Interviewer: The target is a putative plasmid stabilization system protein from Treponema primitia, possibly just one domain of it: MRKIIWAKHGENAFDNILKYIIENSGSINASKVYDEIIGKIELLKSERVTTRKSQELLEIGINDVFEINVKPWKIYYKILNNNKLISIQYILDTRRNIEEVLLNLVIENKI

The starting binder is a nanobody, numbered sequentially along its chain rather than by an antibody scheme: QVQLVESGGGLVQTGDSLRLSCAASGRTDSILAMGWFRQAPGKERELVAAILQYSSVKYYADFAKGRFTISRDNAKNMLYLRMSSLKPEDTAVYYCAAATKWSTIIGGEDDGYWGQGTQVTVSS

Here is the predicted structure of the unmutated complex.
């Protein structure tokens, strides 16, 4: 069974999403988003579960980052420690320019 | 199965501070959210504050903002509520709650895990 950890920028992104929803839509809606995102991430505790790699990151030479879709969010993670550890790298709103956001994260060594 | 045991309640004066503790035991690895609730005589149980496993975001009810602080010690499996500037209207039984979903805590749903409660009484 894999362990879940959060990279700093992944944790910050998730916190910012929840804070925004709380301020604009309230705590009930934020709790639903939290439960949906965490529910999908919890499936990664199974060593048999993987998802596809990020095509956008592959195109710029990053081949070790996987993605989960929880509309409208994409969640990016790495598999580490010989398939025993999941590191949540970032969460983004797919209504933004995904390629631009990911490129900036790579340039800044955040993913 | 998760057991929750509250402690730290008592009789205090208006303006005092008090720290409540909640010891969690059992299968705590599935807990993704925790919170404190309170229930005064003749009133409905109400959420005071909530804390999450995977986010630093905390929830506080309006009456708690600026006066109460929720915190967690994962190494000790402890949840805390530090209450300051206490008022007589804070008099209630305070309950620790834990759940596999944050929506269970925010909604006050009965399908989470609950402690037996600790009495806090604030005199004039």
């Amino acid at each position: 069974m894999r362990k879940i950890i959060w990279a700093k920028h992944g944790e910050n992104a998730f916190d910012n999403i929840l804070k925004y929803i709380i301020e604009n839509s309230g705590s009930i809606n934020a709790s639903k988003v939290y439960d949906e995102i965490i529910g999908k991430i919890e499936l990664l505790k199974s060593e048999r579960v993987t998802t596809r790699k990020s095509q956008e990151l592959l195109e710029i030479g990053i081949n070790d980052v996987f993605e989960i879709n929880v509309k409208p969010w994409k969640i990016y993670y790495k598999i580490l420690n010989n398939n025993k550890l999941i590191s949540i790298q970032y969460i983004l709103d797919t209504r933004r320019n995904i390629e631009e956001v990911l490129l900036n994260l790579v340039i800044e060594n955040k993913i | 199965q998760v057991q929750l045991v509250e402690s730290g309640g008592g009789l205090v004066q208006t303006g005092d501070s008090l720290r409540l503790s909640c010891a969690a035991s059992g299968r705590t690895d599935s807990i993704l959210a925790m919170g404190w609730f309170r229930q005064a005589p003749g009133k409905e149980r109400e959420l005071v504050a909530a804390i999450l496993q995977y986010s630093s975001v905390k929830y506080y009810a309006d009456f708690a903002k600026g006066r109460f602080t929720i915190s967690r010690d994962n190494a000790k499996n402890m949840l805390y509520l530090r209450m300051s500037s206490l008022k007589p209207e804070d008099t209630a039984v305070y309950y620790c709650a834990a759940a596999t979903k944050w929506s269970t805590i925010i909604g006050g749903e009965d399908d989470g895990y609950w402690g037996q409660g600790t009495q806090v009484t604030v005199s004039s």

Where do they meet?

Designer: Mostly on the target's helices, from around Asp15 to Glu42, with Trp6 contributing from a strand. All three of the nanobody's binding loops, CDR1 to CDR3, take part. The structures and binding effects are model predictions, and experiments could show something different.

Interviewer: The binder's Gly108, in CDR3, has no steady contact with the target. Before I order Gly108 to Gln, does it hurt binding?

Designer: No, it's predicted to be essentially neutral. Gln finds no lasting partner either, so we keep the starting design.

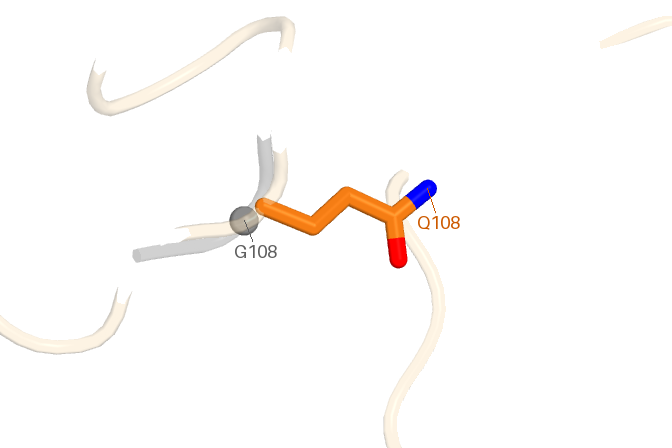
Gly108 to Gln, with no target residue near enough to draw; close-ups show old side chains in gray, new ones in orange and target residues in blue. Only one of the repeated predictions is pictured each time, with dashes for its possible hydrogen bonds; the text goes by what most predictions agree on, which may be fewer bonds.

Interviewer: In CDR2, the binder's Ser55 rests against the target's Phe14 and hydrogen-bonds to Asp15. What's the effect of Ser55 to Asp?

Designer: Negative, and strongly so in the prediction. No reliable pose emerges. Asp probably replaces a hydrogen-bond donor with a charge that repels Asp15. Ser stays.

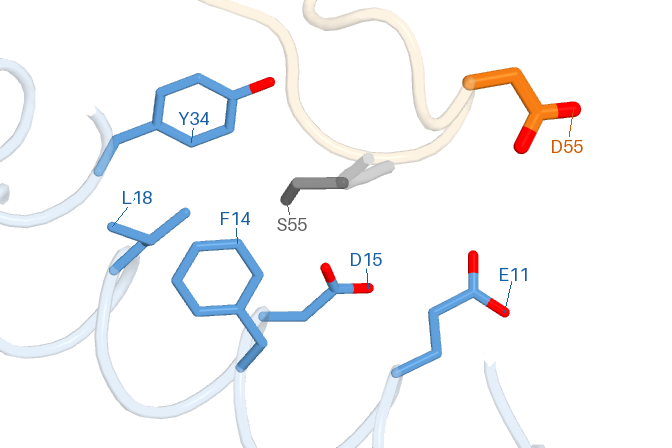
Ser55 to Asp, laid onto the earlier design's pose, near target Phe14 and Asp15.

Interviewer: Might Ser55 to Gly, removing that same side chain, be expected to bind more poorly?

Designer: Yes, far poorer binding is expected, again without a trustworthy pose. Gly brings no charge, so losing the hydroxyl or loosening the loop may be damaging enough. We keep Ser.

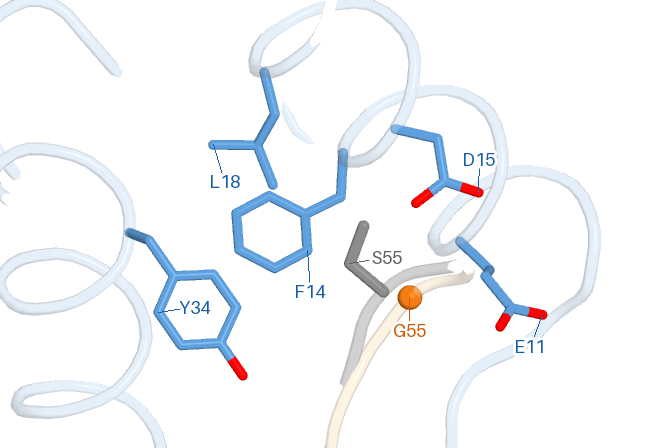
Ser55 to Gly, near target Phe14 and Asp15.

Interviewer: The binder's Tyr54 lies against the target's Trp6 and Ile38, hydrogen-bonds to Glu42 and makes a backbone hydrogen bond with Tyr34. Which way does affinity move with Tyr54 to Ile plus Ser55 to Asp?

Designer: Sharply downward in the prediction, with no dependable pose, so neither is kept. Ile lacks Tyr's ring and hydroxyl, but Asp55 was already very damaging alone, so we can't judge Ile's share.

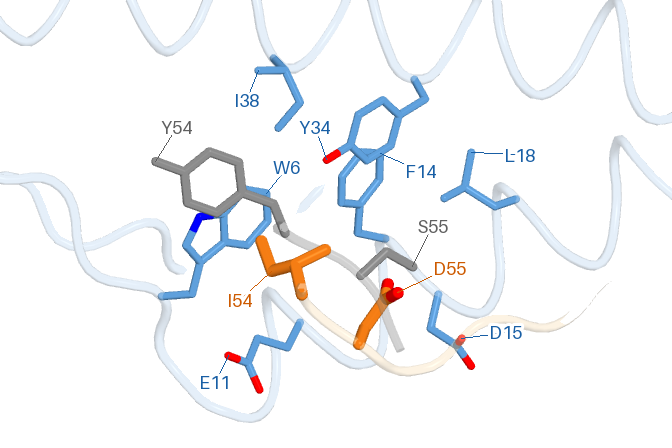
Tyr54 to Ile and Ser55 to Asp, among target Trp6, Asp15, Tyr34 and Ile38.

Interviewer: The binder's Asp29, in CDR1, just grazes the target's Lys45. Would Asp29 to His hurt?

Designer: No, predicted binding is about the same. His makes no steady contact, suggesting that the brush with Lys45 matters little. The starting design stands.

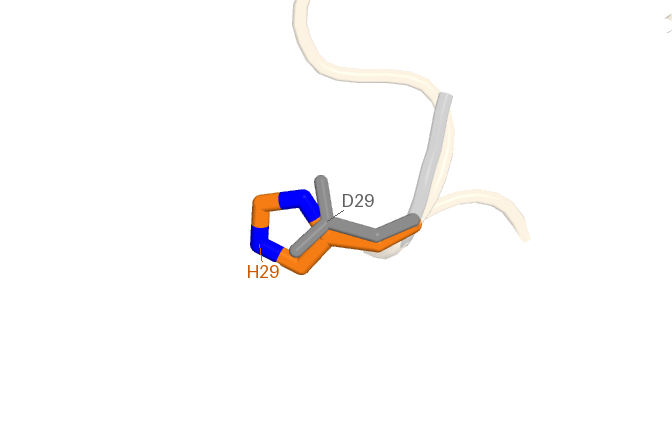
Asp29 to His, with no target residue close enough to draw.

Interviewer: The binder's Gln53, in CDR2, only brushes the target's Tyr34. Your verdict on Gln53 to Lys?

Designer: Positive, by prediction, and this becomes the best design so far. Lys53 sits near the target's Lys45, a pairing of like charges that doesn't explain the gain. The binder's Leu32 now also leans on the target's Ile38, so a small shift in fit may contribute.

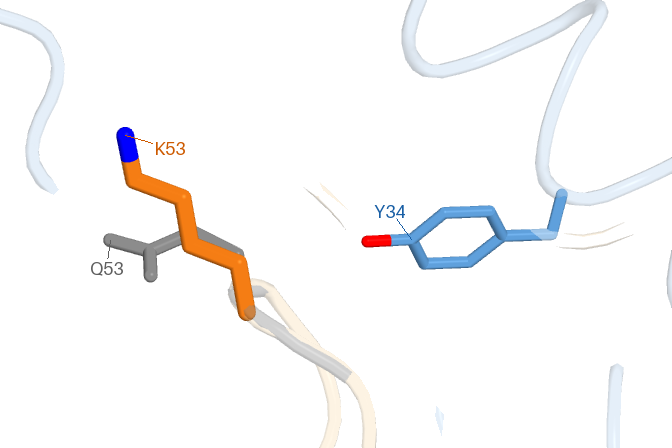
Gln53 to Lys, beside target Tyr34.

Interviewer: In CDR3, the binder's Lys101 lies against the target's Asp35. Should we expect weaker binding from Lys101 to Gly?

Designer: No, it should be similar. Gly hardly reaches Asp35, while the binder's Lys53 gains a backbone hydrogen bond to Tyr34. The long, charged side chain at 101 seems dispensable, but the substitution isn't adopted.

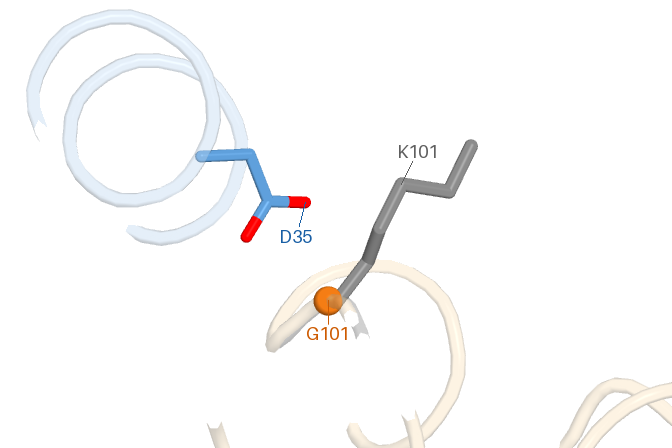
Lys101 to Gly, beside target Asp35.

Interviewer: Back to the binder's Lys53, near the target's Lys45. Where does affinity go with Lys53 to Met?

Designer: Steeply downward, the model predicts. Met avoids the like-charge pairing and makes only glancing contact with Tyr34. The contacts don't account for Lys beating both Gln and Met, but Lys stays.

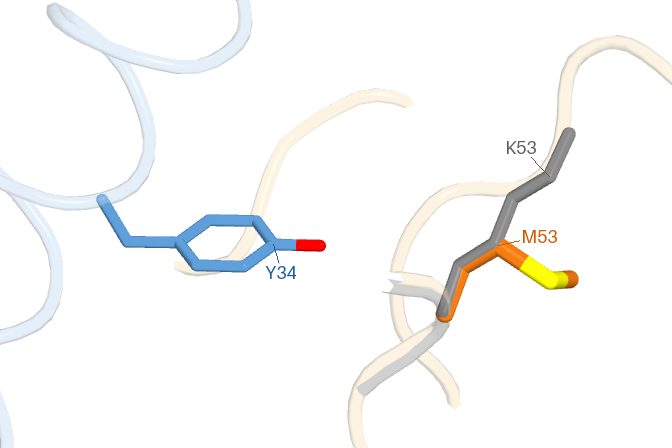
Lys53 to Met, beside target Tyr34.

Interviewer: In the best design so far, the binder's Ser55 still hydrogen-bonds to Asp15. Before Ser55 to Tyr goes on the order sheet, does it hurt?

Designer: Yes, predicted binding suffers badly, and no convincing pose appears. Tyr has a hydroxyl, but on a bulky ring that probably can't place it where Ser does. We leave Ser in place.

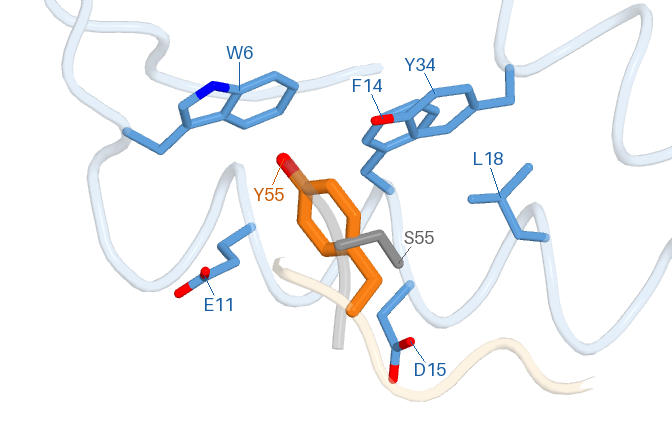
Ser55 to Tyr, near target Phe14, Asp15, Leu18 and Tyr34.

Interviewer: Next door, the binder's Ser56 hydrogen-bonds to Asp15 through both side chain and backbone. Ser56 to Ala?

Designer: Neutral, as modelled. Ala keeps the backbone bond, so this hydroxyl appears optional. Nothing is carried forward.

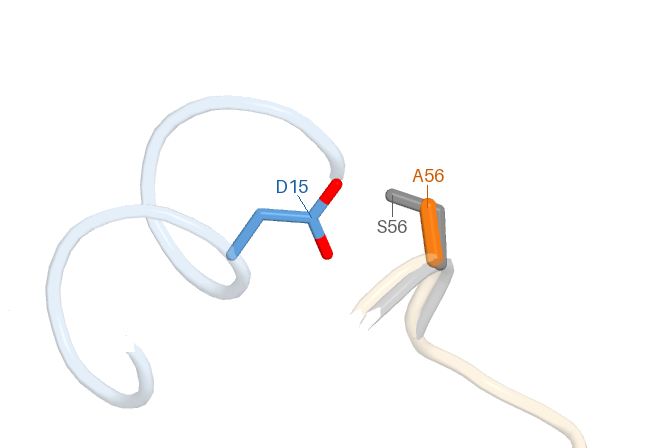
Ser56 to Ala, beside target Asp15.

Interviewer: The binder's Trp102, in CDR3, covers the target's Ala30, Ser31 and Tyr34 and makes a backbone hydrogen bond with Asp35. Might Trp102 to Met bind more poorly?

Designer: No, similar binding is expected. Met loses Ala30 but preserves the rest, so a flexible hydrophobic chain can apparently stand in for the ring. With no gain, Trp remains.

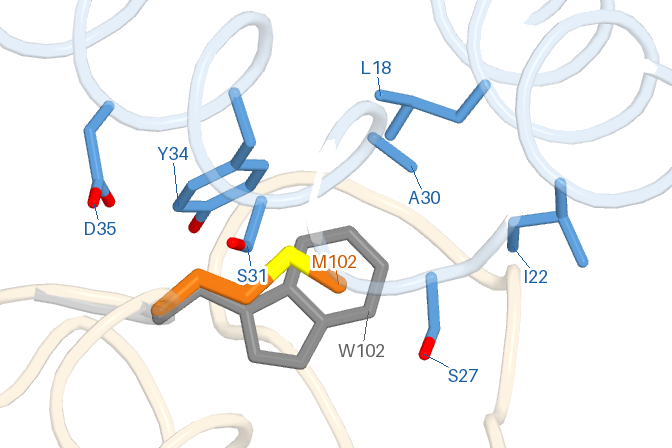
Trp102 to Met, near target Ala30, Ser31, Tyr34 and Asp35.

Interviewer: The binder's Leu32, in CDR1, touches the target's Ile38 and makes a backbone hydrogen bond with Tyr34. Which direction does affinity take with Leu32 to Asn?

Designer: Upward in the prediction, making this the best design so far. Asn keeps the backbone bond and trades the Ile38 contact for a hydrogen bond to Glu42, while the binder's Tyr54 settles against Tyr34. An amide donor plausibly suits that acidic neighbor better than a hydrocarbon does.

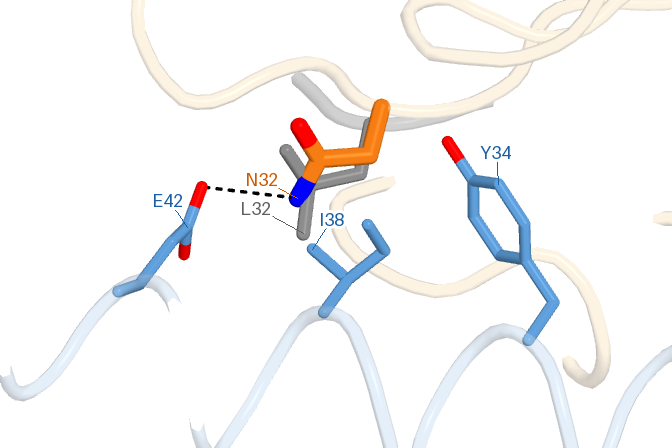
Leu32 to Asn, near target Tyr34, Ile38 and Glu42.

Interviewer: The binder's Lys101 still rests on Asp35. Is there any harm in Lys101 to Arg?

Designer: No, it's computed to be essentially neutral. Arg lies against Asp35 too, apparently adding nothing, so we keep Lys.

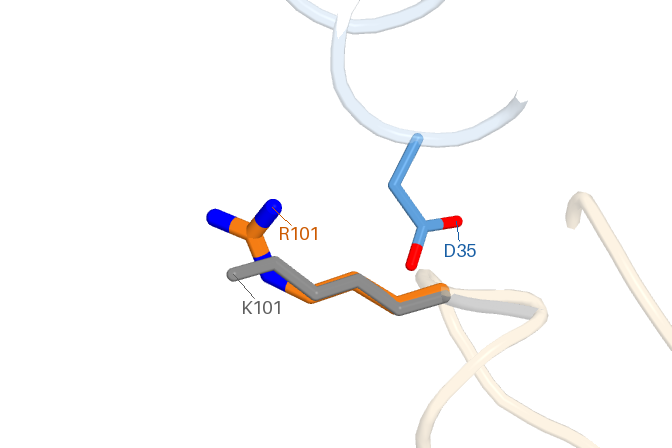
Lys101 to Arg, beside target Asp35.

Interviewer: With Asn32 in place, the binder's Ser55 retains its bond to Asp15. What's the effect of Ser55 to Tyr here?

Designer: Negative, with a large predicted loss. This time there is a pose: Tyr presses against the target's Asp15, Leu18 and Tyr34 and hydrogen-bonds to Asp15's backbone. But the binder's Ser56 loses its backbone bond to Asp15. The ring probably displaces the loop, costing more than the added contacts repay. Ser stays.

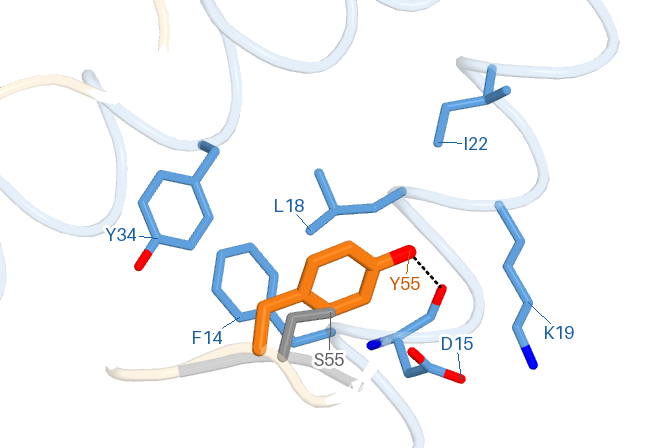
Ser55 to Tyr in the Asn32 design, near target Asp15, Leu18 and Tyr34.

Interviewer: The binder's Ile106, in CDR3, nestles against the target's Ser27, Ile28 and Ser31. Would you expect poorer binding from Ile106 to Pro?

Designer: Yes, much poorer binding is expected. Pro manages only a faint touch on Ser31. Its short ring likely can't cover the patch and may also bend the loop, so it's dropped.

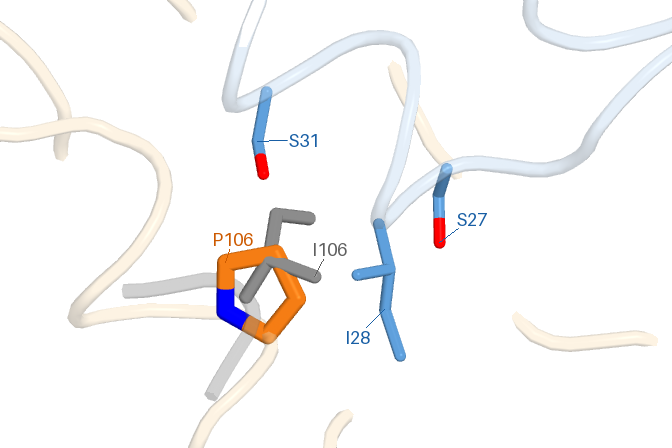
Ile106 to Pro, near target Ser27, Ile28 and Ser31.

Interviewer: The binder's Asn32 hydrogen-bonds to Glu42 and, through the backbone, to Tyr34. Which way does Asn32 to Asp move affinity?

Designer: Downward, according to the model. Both bonds disappear, and Asp simply lies against Tyr34. It has Asn's shape but lacks the amide donor, and probably repels Glu42. We keep Asn.

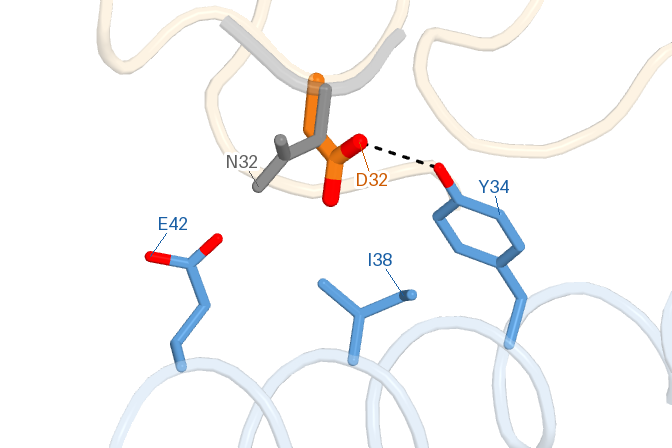
Asn32 to Asp, near target Tyr34, Ile38 and Glu42.

Interviewer: Again at the binder's Lys101, against Asp35: before I order Lys101 to His, does it hurt?

Designer: No, the prediction hardly changes, and Lys stays. His also touches Asp35. With Gly, Arg and His all tolerated, this position looks permissive.

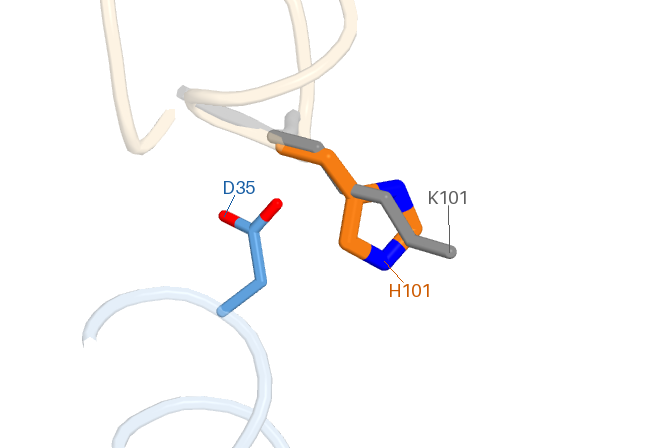
Lys101 to His, beside target Asp35.

Interviewer: The binder's Ile106 contacts Ser27, Ile28 and Ser31, while its neighbor Gly107 has no steady partner. A verdict on Ile106 to Met together with Gly107 to Leu?

Designer: Positive, in the prediction, and the pair joins the best design so far. Met covers Ser27 and Ser31, while Leu takes over Ile28. Spreading hydrophobic contact across neighboring residues may fit this patch better, though neither substitution can be credited alone.

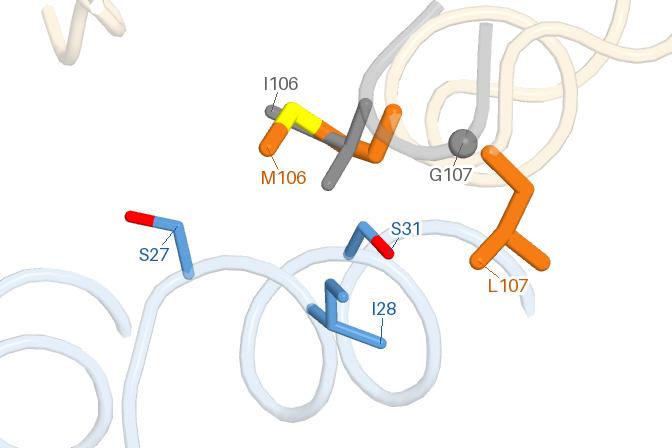
Ile106 to Met and Gly107 to Leu, near target Ser27, Ile28 and Ser31.

Interviewer: The binder's Ser56 still holds Asp15 by side chain and backbone. Might the Ser56 to Arg variant bind more poorly?

Designer: No, it should bind about equally. Arg keeps the backbone bond, forms salt bridges with the target's Glu11 and Asp15, and hydrogen-bonds to Asn12. The cost of stripping water from those charges may cancel the benefit. Ser remains, and the backbone bond shared by Ser, Ala and Arg may be what counts.

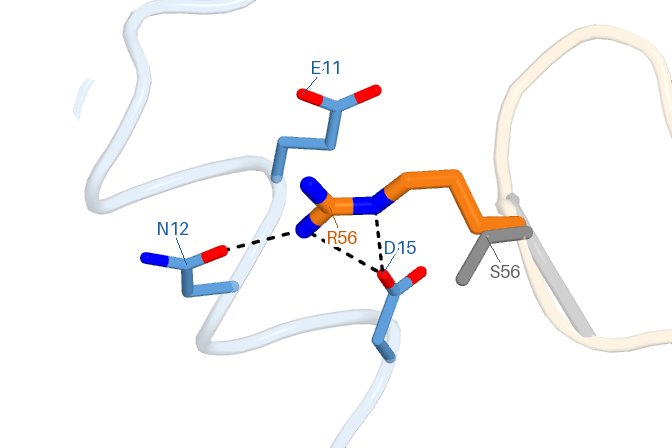
Ser56 to Arg, near target Glu11, Asn12 and Asp15.

Interviewer: Which design comes out best overall?

Designer: The one carrying Leu32 to Asn, Gln53 to Lys, Ile106 to Met and Gly107 to Leu. It has a confidently modelled interface and is predicted to bind far better than the starting design. Its sequence is: QVQLVESGGGLVQTGDSLRLSCAASGRTDSINAMGWFRQAPGKERELVAAILKYSSVKYYADFAKGRFTISRDNAKNMLYLRMSSLKPEDTAVYYCAAATKWSTIMLGEDDGYWGQGTQVTVSS

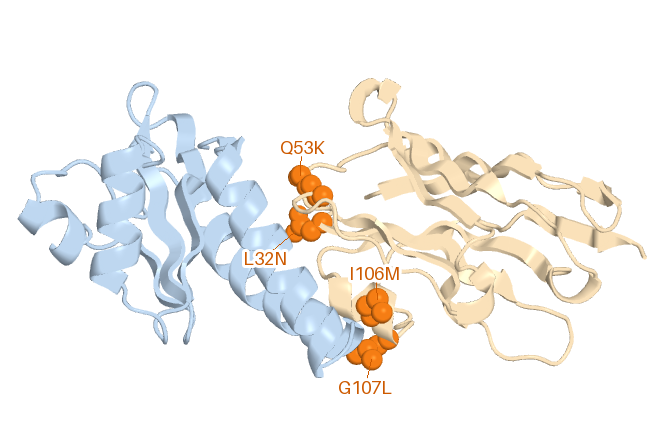
The whole final complex, with the target pale blue, the binder pale orange and side chains that differ from the start as orange spheres.

Interviewer: So what does this target want from a binder?

Designer: The predictions favor a small hydrogen-bond donor facing the target's Asp15, namely Ser at binder position 55, with the backbone bond from 56 intact. They favor neutral, polar Asn at 32, although its bond to Glu42 isn't seen in the final model. They also favor Lys at 53, for reasons the contacts leave unclear.

In CDR3, they favor hydrophobic cover: Trp or Met at 102 over the target's Ser31 and Tyr34, and Met106 with Leu107 over Ser27, Ile28 and Ser31. The binder's Tyr54 spans Trp6, Tyr34, Ile38 and Glu42, and its Ser103 hydrogen-bonds to Asp35, but no variant isolates either one's contribution.

Binder positions 29, 101 and 108, and the side chain at 56, appear forgiving. The predictions argue against acidic residues at 32 or 55, beside the target's own acids, and against Gly or bulky Tyr at 55, Met at 53 and Pro at 106.